# Shaping a minibinder against a MarR family regulator

A phenylalanine stands out among the charged residues of one strand of the target, a MarR family transcriptional regulator from Thioalkalivibrio. It belongs to a site assembled from strands, loops and helices, which a 69-residue minibinder approached with two helices of its own. All structures and outcomes described here were computed, with each design judged at its modelled interface, and none was measured.

Target sequence: MPEATTQPEPLKTLPEETRLQALRLLAENPELTQRELADELGISLGATNYVLRALIDQGWVKAENFRKSHRKRAYLYLLTPAGLAEKLRVTRAFLALKQAKYRAIEQEIETLRRELREETGA

Starting binder: DDDDDEADEKDEKIRELRRRAFRKLNQLEEEALARAKSPEEEAIIIKIVSIIKEIITKITITLRNLIHQ

In the starting model, the binder's first helix ran past target residues Ala27 to Glu31 and reached Leu88. Its second helix stretched from target Arg92, across Pro81, Leu78 and Phe66, to the segment beginning at Arg67. Each round made substitutions in the binder and compared the result with the current lead, the best design up to that point.

## Round 1: H68F

H68F was predicted to improve binding greatly. Near the end of the second helix, binder His68 had rested against target Arg67, Lys68 and Ser69 and hydrogen-bonded to the Lys68 backbone. Phenylalanine kept that packing, extended it to target His70 and formed a backbone hydrogen bond with Arg67. Its larger, nonpolar ring probably covered this segment better. Binder Thr57 also gained contact with target Leu78, and the variant became the current lead.

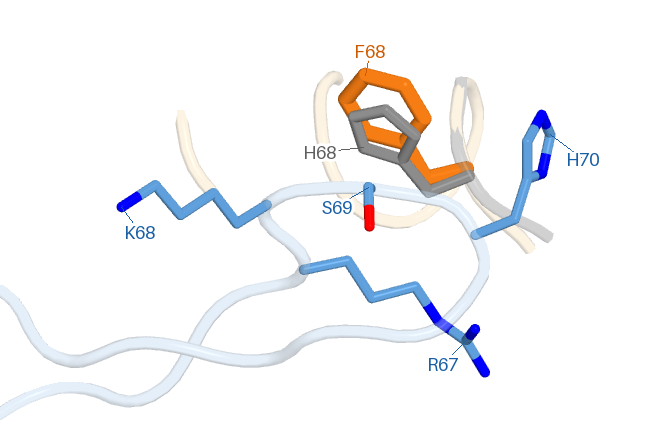
H68F beside target Arg67, Lys68, Ser69 and His70, with the old side chain gray, the new one orange and target residues blue. Here and below, any dashes link polar atoms that lie close in one sampled model; the text goes by what most predictions agree on, which may be fewer bonds.

## Round 2: R15D + F22L + F68I

With R15D + F22L + F68I, the design ranked far lower. No reliable pose emerged, so only the former contacts offered clues. The binder gave up rings that had covered target Pro30 and Leu78 and the Arg67 to His70 segment, while Asp15 brought a negative charge near target Glu31. Any of these could have contributed.

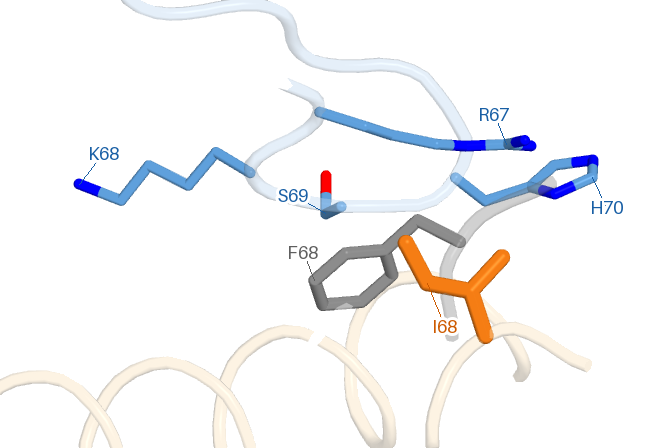
F68I with target Arg67, Lys68, Ser69 and His70.

## Round 3: F68L

F68L alone sharply decreased predicted affinity. Leucine still lay against target Arg67, Lys68 and Ser69, but lost the His70 contact and the backbone hydrogen bond to Arg67. Nonpolar character was apparently insufficient, suggesting that the flat shape of phenylalanine mattered too. Binder Phe68 stayed.

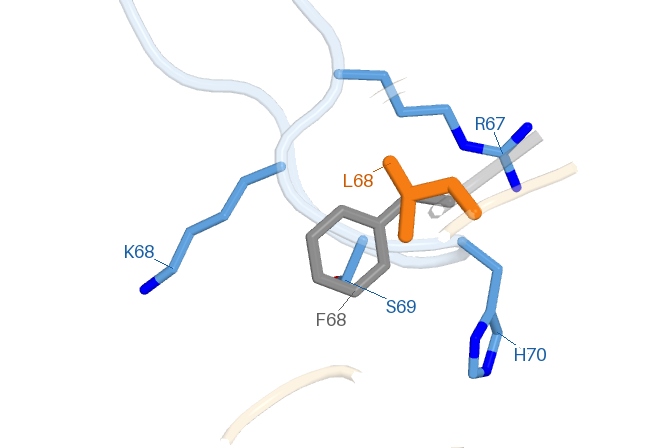
F68L with target Arg67, Lys68, Ser69 and His70.

## Round 4: D4P + K53L + I67M

The combination D4P + K53L + I67M was predicted to be strongly deleterious. Binder Pro4 lost the aspartate's hydrogen bond to target His70, and Leu53 traded a hydrogen bond to the target Ala27 backbone for packing on Leu78 and Leu84. Met67, like the isoleucine before it, only grazed target His70. Binder Ile61 also left target Phe66, but no single cause could be identified.

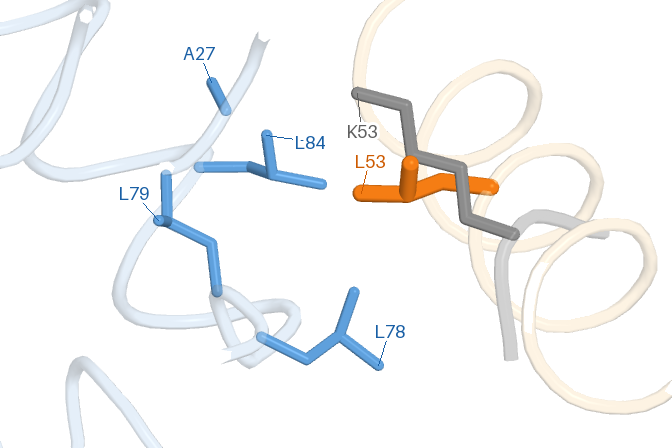
K53L with target Ala27, Leu78, Leu79 and Leu84.

## Round 5: F22R + I46T + E54D

F22R + I46T + E54D ranked far below the current lead and yielded no dependable pose. Binder Phe22 had covered target Pro30 and Leu78, Ile46 had sat on Pro81, Leu84 and Ala85, and Glu54 had paired with Lys62. Placing charged or polar groups on two largely nonpolar patches was a plausible, though unisolated, cause.

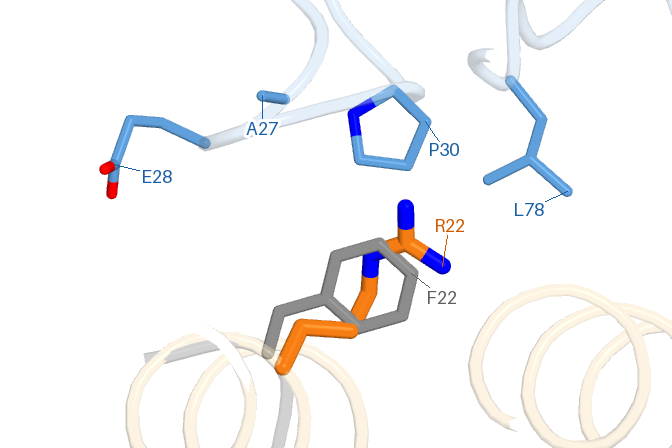
F22R, laid onto the earlier design's pose, with target Ala27, Glu28, Pro30 and Leu78.

## Round 6: R18Q + E29L + K53M

Predicted affinity increased with R18Q + E29L + K53M. Binder Gln18 replaced the arginine's contacts with target Asn29, Pro30 and Glu31 by a hydrogen bond to Glu31. Leu29 remained marginal to target Leu84, and Met53 only brushed Ala27, Leu78 and Leu84, giving up the lysine's hydrogen bond.

Elsewhere, binder Arg15 gained a hydrogen bond to the target Glu31 backbone and a salt bridge to Glu36, while binder Asp11 paired with target Lys68. These indirect gains may have accounted for the improvement. All three substitutions joined Phe68 in the current lead.

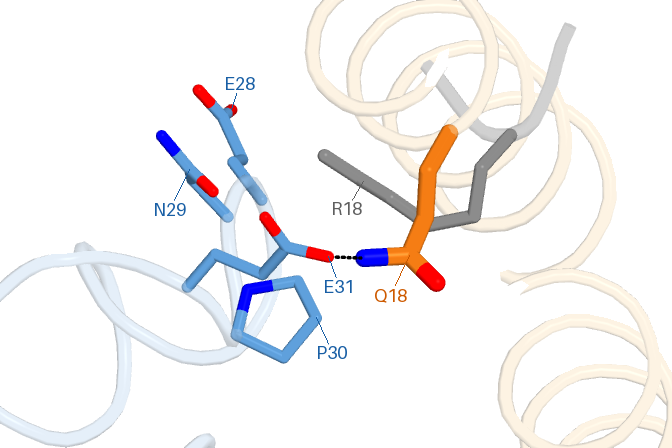
R18Q with target Glu28, Asn29, Pro30 and Glu31.

## Round 7: L33E + E54K + F68W

L33E + E54K + F68W was expected to hurt binding. Binder Glu33 stayed on target Leu88 and added a salt bridge to Arg92, while Trp68 still covered target Arg67 through His70, with altered hydrogen bonding. Binder Lys54, however, lost the salt bridge to target Lys62. That charge reversal may have outweighed the gains, although it was not tested alone.

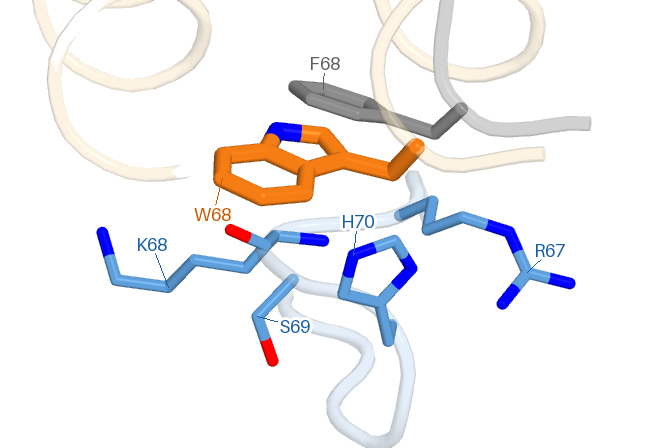
F68W with target Arg67, Lys68, Ser69 and His70.

## Round 8: Q18M + E40A + S50A

Q18M + E40A + S50A was predicted to be neutral. Binder Met18 exchanged a hydrogen bond to target Glu31 for packing on Pro30, and position 40 had no stable target contact before or after. Ala50 sat on target Pro81 as serine had, suggesting that the hydroxyl was dispensable. The current lead was retained.

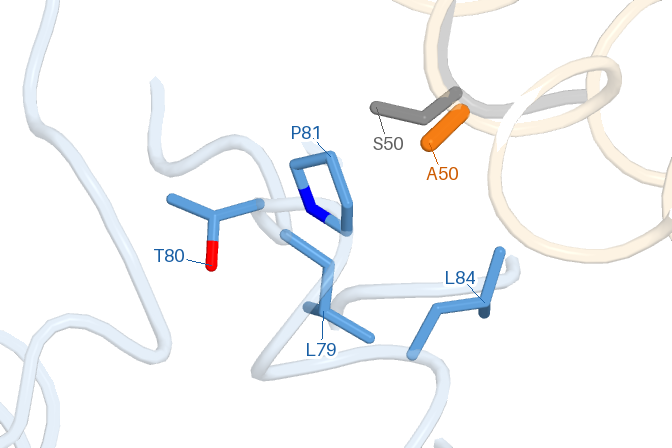
S50A with target Leu79, Thr80, Pro81 and Leu84.

## Round 9: R19N + F22W + F68L

A large drop in predicted affinity followed R19N + F22W + F68L. The shorter binder Asn19 hardly reached target Asn29. Trp22 preserved the packing on target Glu28, Pro30 and Leu78 and added a hydrogen bond to the Ala27 backbone. Binder Leu68 lost target Lys68 and both backbone hydrogen bonds. Because F68L had been costly alone, tryptophan could not be blamed.

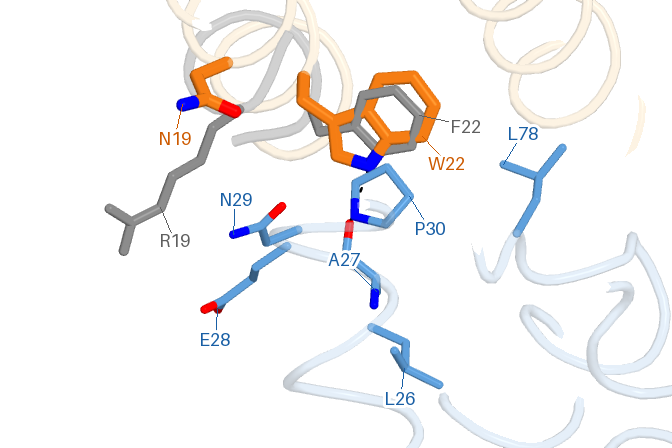
F22W and R19N with target Leu26, Ala27, Glu28, Asn29, Pro30 and Leu78.

## Round 10: R15K + I67V + F68H

R15K + I67V + F68H ranked lower. Binder Lys15 still touched target Glu31 but lost the arginine's hydrogen bond and salt bridges, and Val67 gave up a faint contact with target His70. Binder His68 packed only on target Lys68. Both ends of this contact pattern had thinned, so either could have contributed.

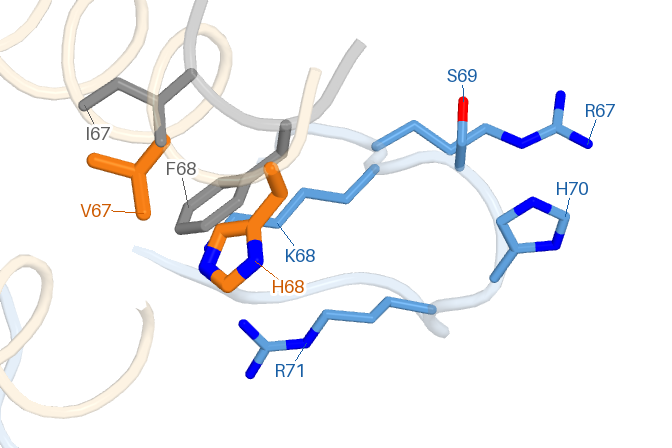
F68H and I67V with target Arg67, Lys68, Ser69, His70 and Arg71.

## Round 11: R15K

On its own, R15K was predicted to impair binding. Lysine preserved the positive charge but lost the salt bridges to target Glu31 and Glu36 and the hydrogen bond to the Glu31 backbone. Arginine's broad guanidinium group can engage several oxygen atoms at once, which probably suited this acidic patch better than a single amino group.

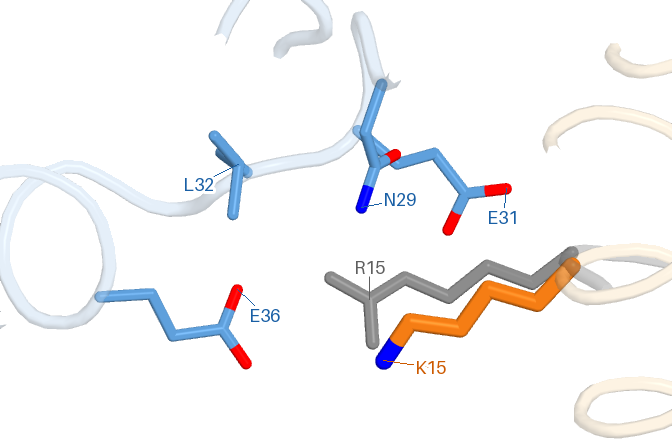
R15K with target Asn29, Glu31, Leu32 and Glu36.

## Round 12: D8A + D11A + N26E

D8A + D11A + N26E was expected to hurt binding considerably. Binder position 8 had no lasting contact either way, but Ala11 lost the salt bridge to target Lys68. Binder Glu26 paired with target Lys87 at the expense of asparagine's packing and backbone hydrogen bond at Ala27. Binder Arg15 and Gln18 also lost their hydrogen bonds to target Glu31, suggesting a wider disturbance along the first helix.

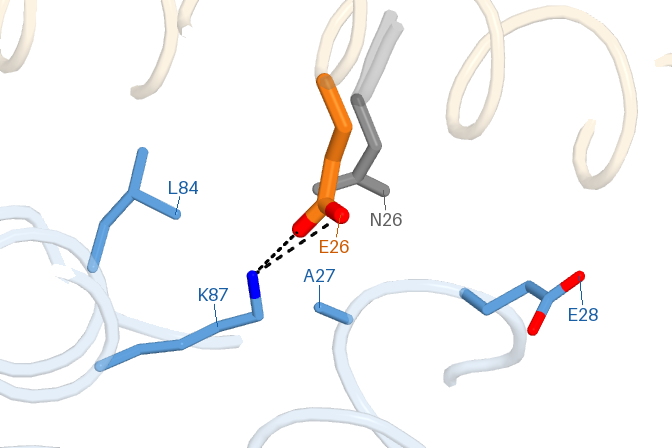
N26E with target Ala27, Glu28, Leu84 and Lys87.

## Round 13: T57A

T57A left predicted affinity essentially unchanged. In the middle of the binder's second helix, alanine packed on target Leu76 and Leu78 just as threonine had. A methyl group apparently sufficed against these leucines, but with no advantage, the current lead kept Thr57.

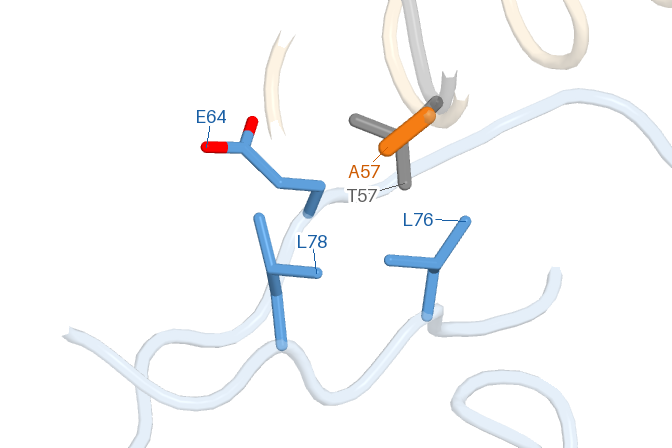
T57A with target Glu64, Leu76 and Leu78.

## Round 14: D11P + E30R + E54D

The variant D11P + E30R + E54D ranked about level with the current lead and was not adopted. Binder Pro11 lost the salt bridge to target Lys68, and Arg30 shifted a glancing contact from target Lys87 to Glu28. Binder Asp54 kept the salt bridge to target Lys62, though it left Leu78 and lay near the like-charged Glu64. Either acid thus seemed workable at position 54, and the Asp11 pairing seemed dispensable.

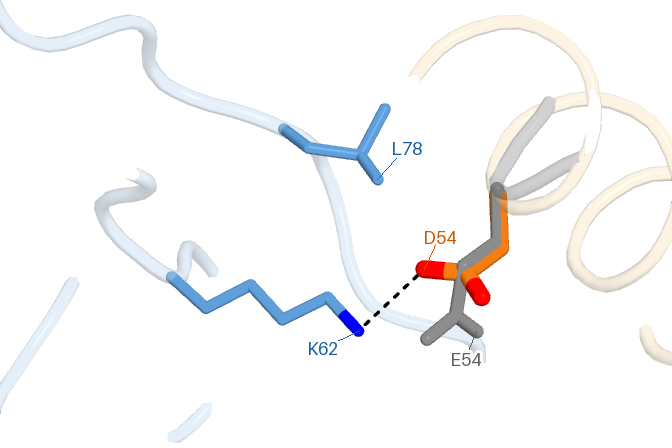
E54D with target Lys62 and Leu78.

## Round 15: E42G + S50P + E54N

E42G + S50P + E54N was predicted to impair binding severely, and the complex could not be modelled with confidence. The binder lost the acids that had paired with target Arg92 and Lys62, while proline replaced the serine facing target Pro81. Glycine and proline also tend to destabilize helices, so the second helix itself may have suffered.

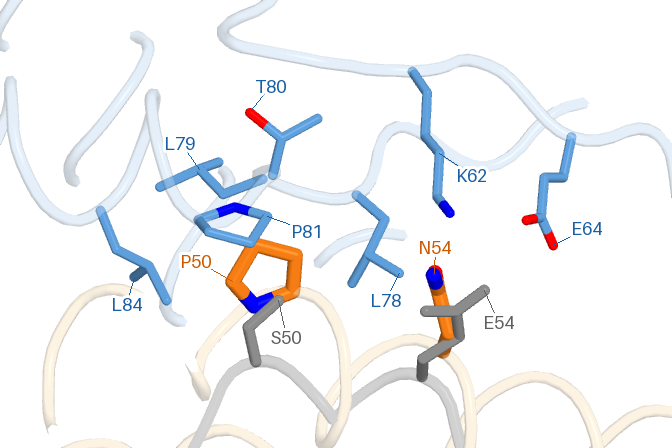
S50P and E54N, laid onto the earlier design's pose, with target Lys62, Glu64, Leu78, Leu79, Thr80, Pro81 and Leu84.

## Round 16: F22W + S50I + T57I

F22W + S50I + T57I ranked much lower, again without a trustworthy pose. All three substitutions enlarged binder side chains that already touched the target, around Pro30, Pro81, Leu76 and Leu78. Crowding was a reasonable inference, particularly since alanine had been tolerated at binder positions 50 and 57.

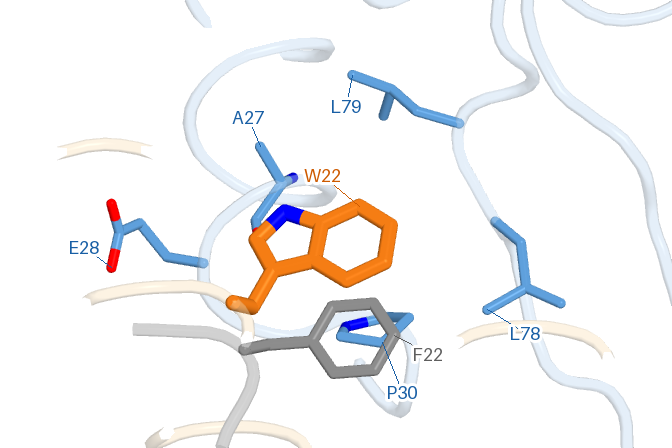
F22W with target Ala27, Glu28, Pro30, Leu78 and Leu79.

## Round 17: Q18W + R23Y + F68E

Predicted affinity fell steeply with Q18W + R23Y + F68E, and the binder's placement was uncertain. Bulky rings replaced binder Gln18, which had hydrogen-bonded to target Glu31, and Arg23, which had lain against target Glu28. Glutamate at binder position 68 might have seemed a match for target Arg67 and Lys68, but it removed the ring favored in earlier rounds. The three effects could not be separated.

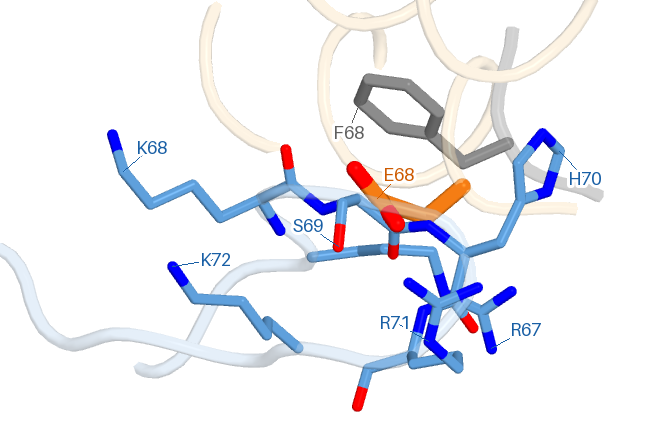
F68E, laid onto the earlier design's pose, with target Arg67, Lys68, Ser69, His70, Arg71 and Lys72.

## Round 18: R15Y + E30R + F68M

R15Y + E30R + F68M was predicted to be deleterious. Binder Tyr15 hydrogen-bonded to target Asn29 but could not replace the salt bridges to Glu31 and Glu36, and Arg30 only skimmed target Glu28. Binder Met68 touched target Arg67, Ser69 and His70, losing Lys68 and the backbone hydrogen bonds. These losses echoed the single substitutions at binder positions 15 and 68.

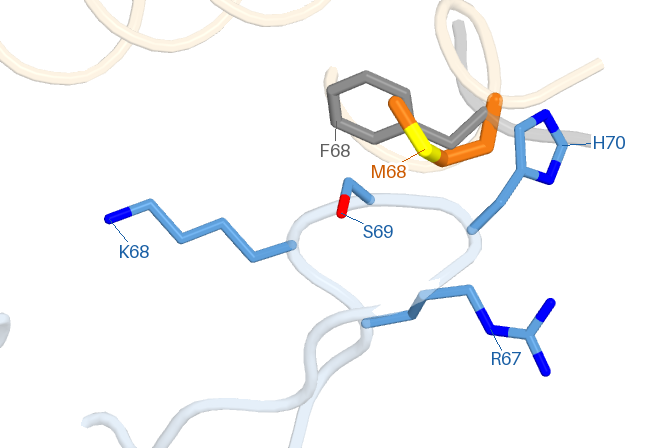
F68M with target Arg67, Lys68, Ser69 and His70.

## What the predictions favored

The best design was the lead from round 6, carrying R18Q + E29L + K53M + H68F. It ranked far above the start and had a confidently modelled interface.

Final binder: DDDDDEADEKDEKIRELQRRAFRKLNQLLEEALARAKSPEEEAIIIKIVSIIMEIITKITITLRNLIFQ

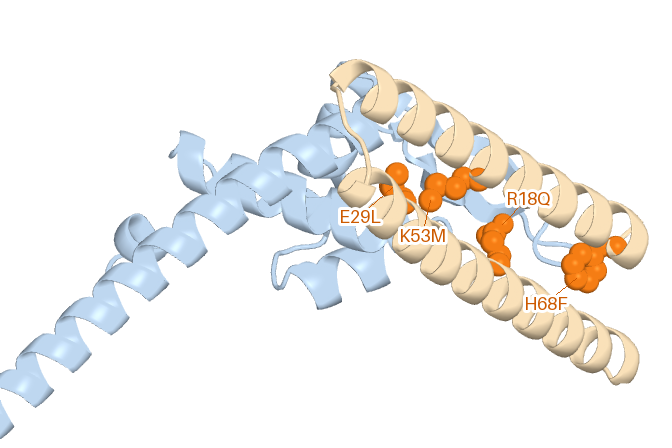
The final complex, with the target pale blue, the binder pale orange and side chains that differ from the start as orange spheres.

The predictions most clearly favored two binder residues, each supported by single substitutions. Phe68 supplied a flat, nonpolar ring against target Arg67 through His70, and Arg15 supplied a guanidinium group for target Glu31 and Glu36.

The remaining preferences rested mostly on contacts and combined substitutions. The modelled interface used nonpolar binder side chains at Phe22 (target Pro30 and Leu78), Leu33 (Leu88), Ile46 (Pro81, Leu84 and Ala85) and Ile61 (Phe66 and Leu76). Small residues suited binder positions 50 and 57. Binder acids at 42 and 54 complemented target Arg92 and Lys62, while binder Asn26 bonded to the target Ala27 backbone and Arg64 paired with Glu31.

The predictions argued against replacing binder Phe68 or Arg15, even with leucine or lysine respectively. More tentatively, they disfavored polar groups on the nonpolar patches, added bulk at binder positions 50 and 57, loss of the negative charge facing target Lys62, and glycine or proline within the second helix.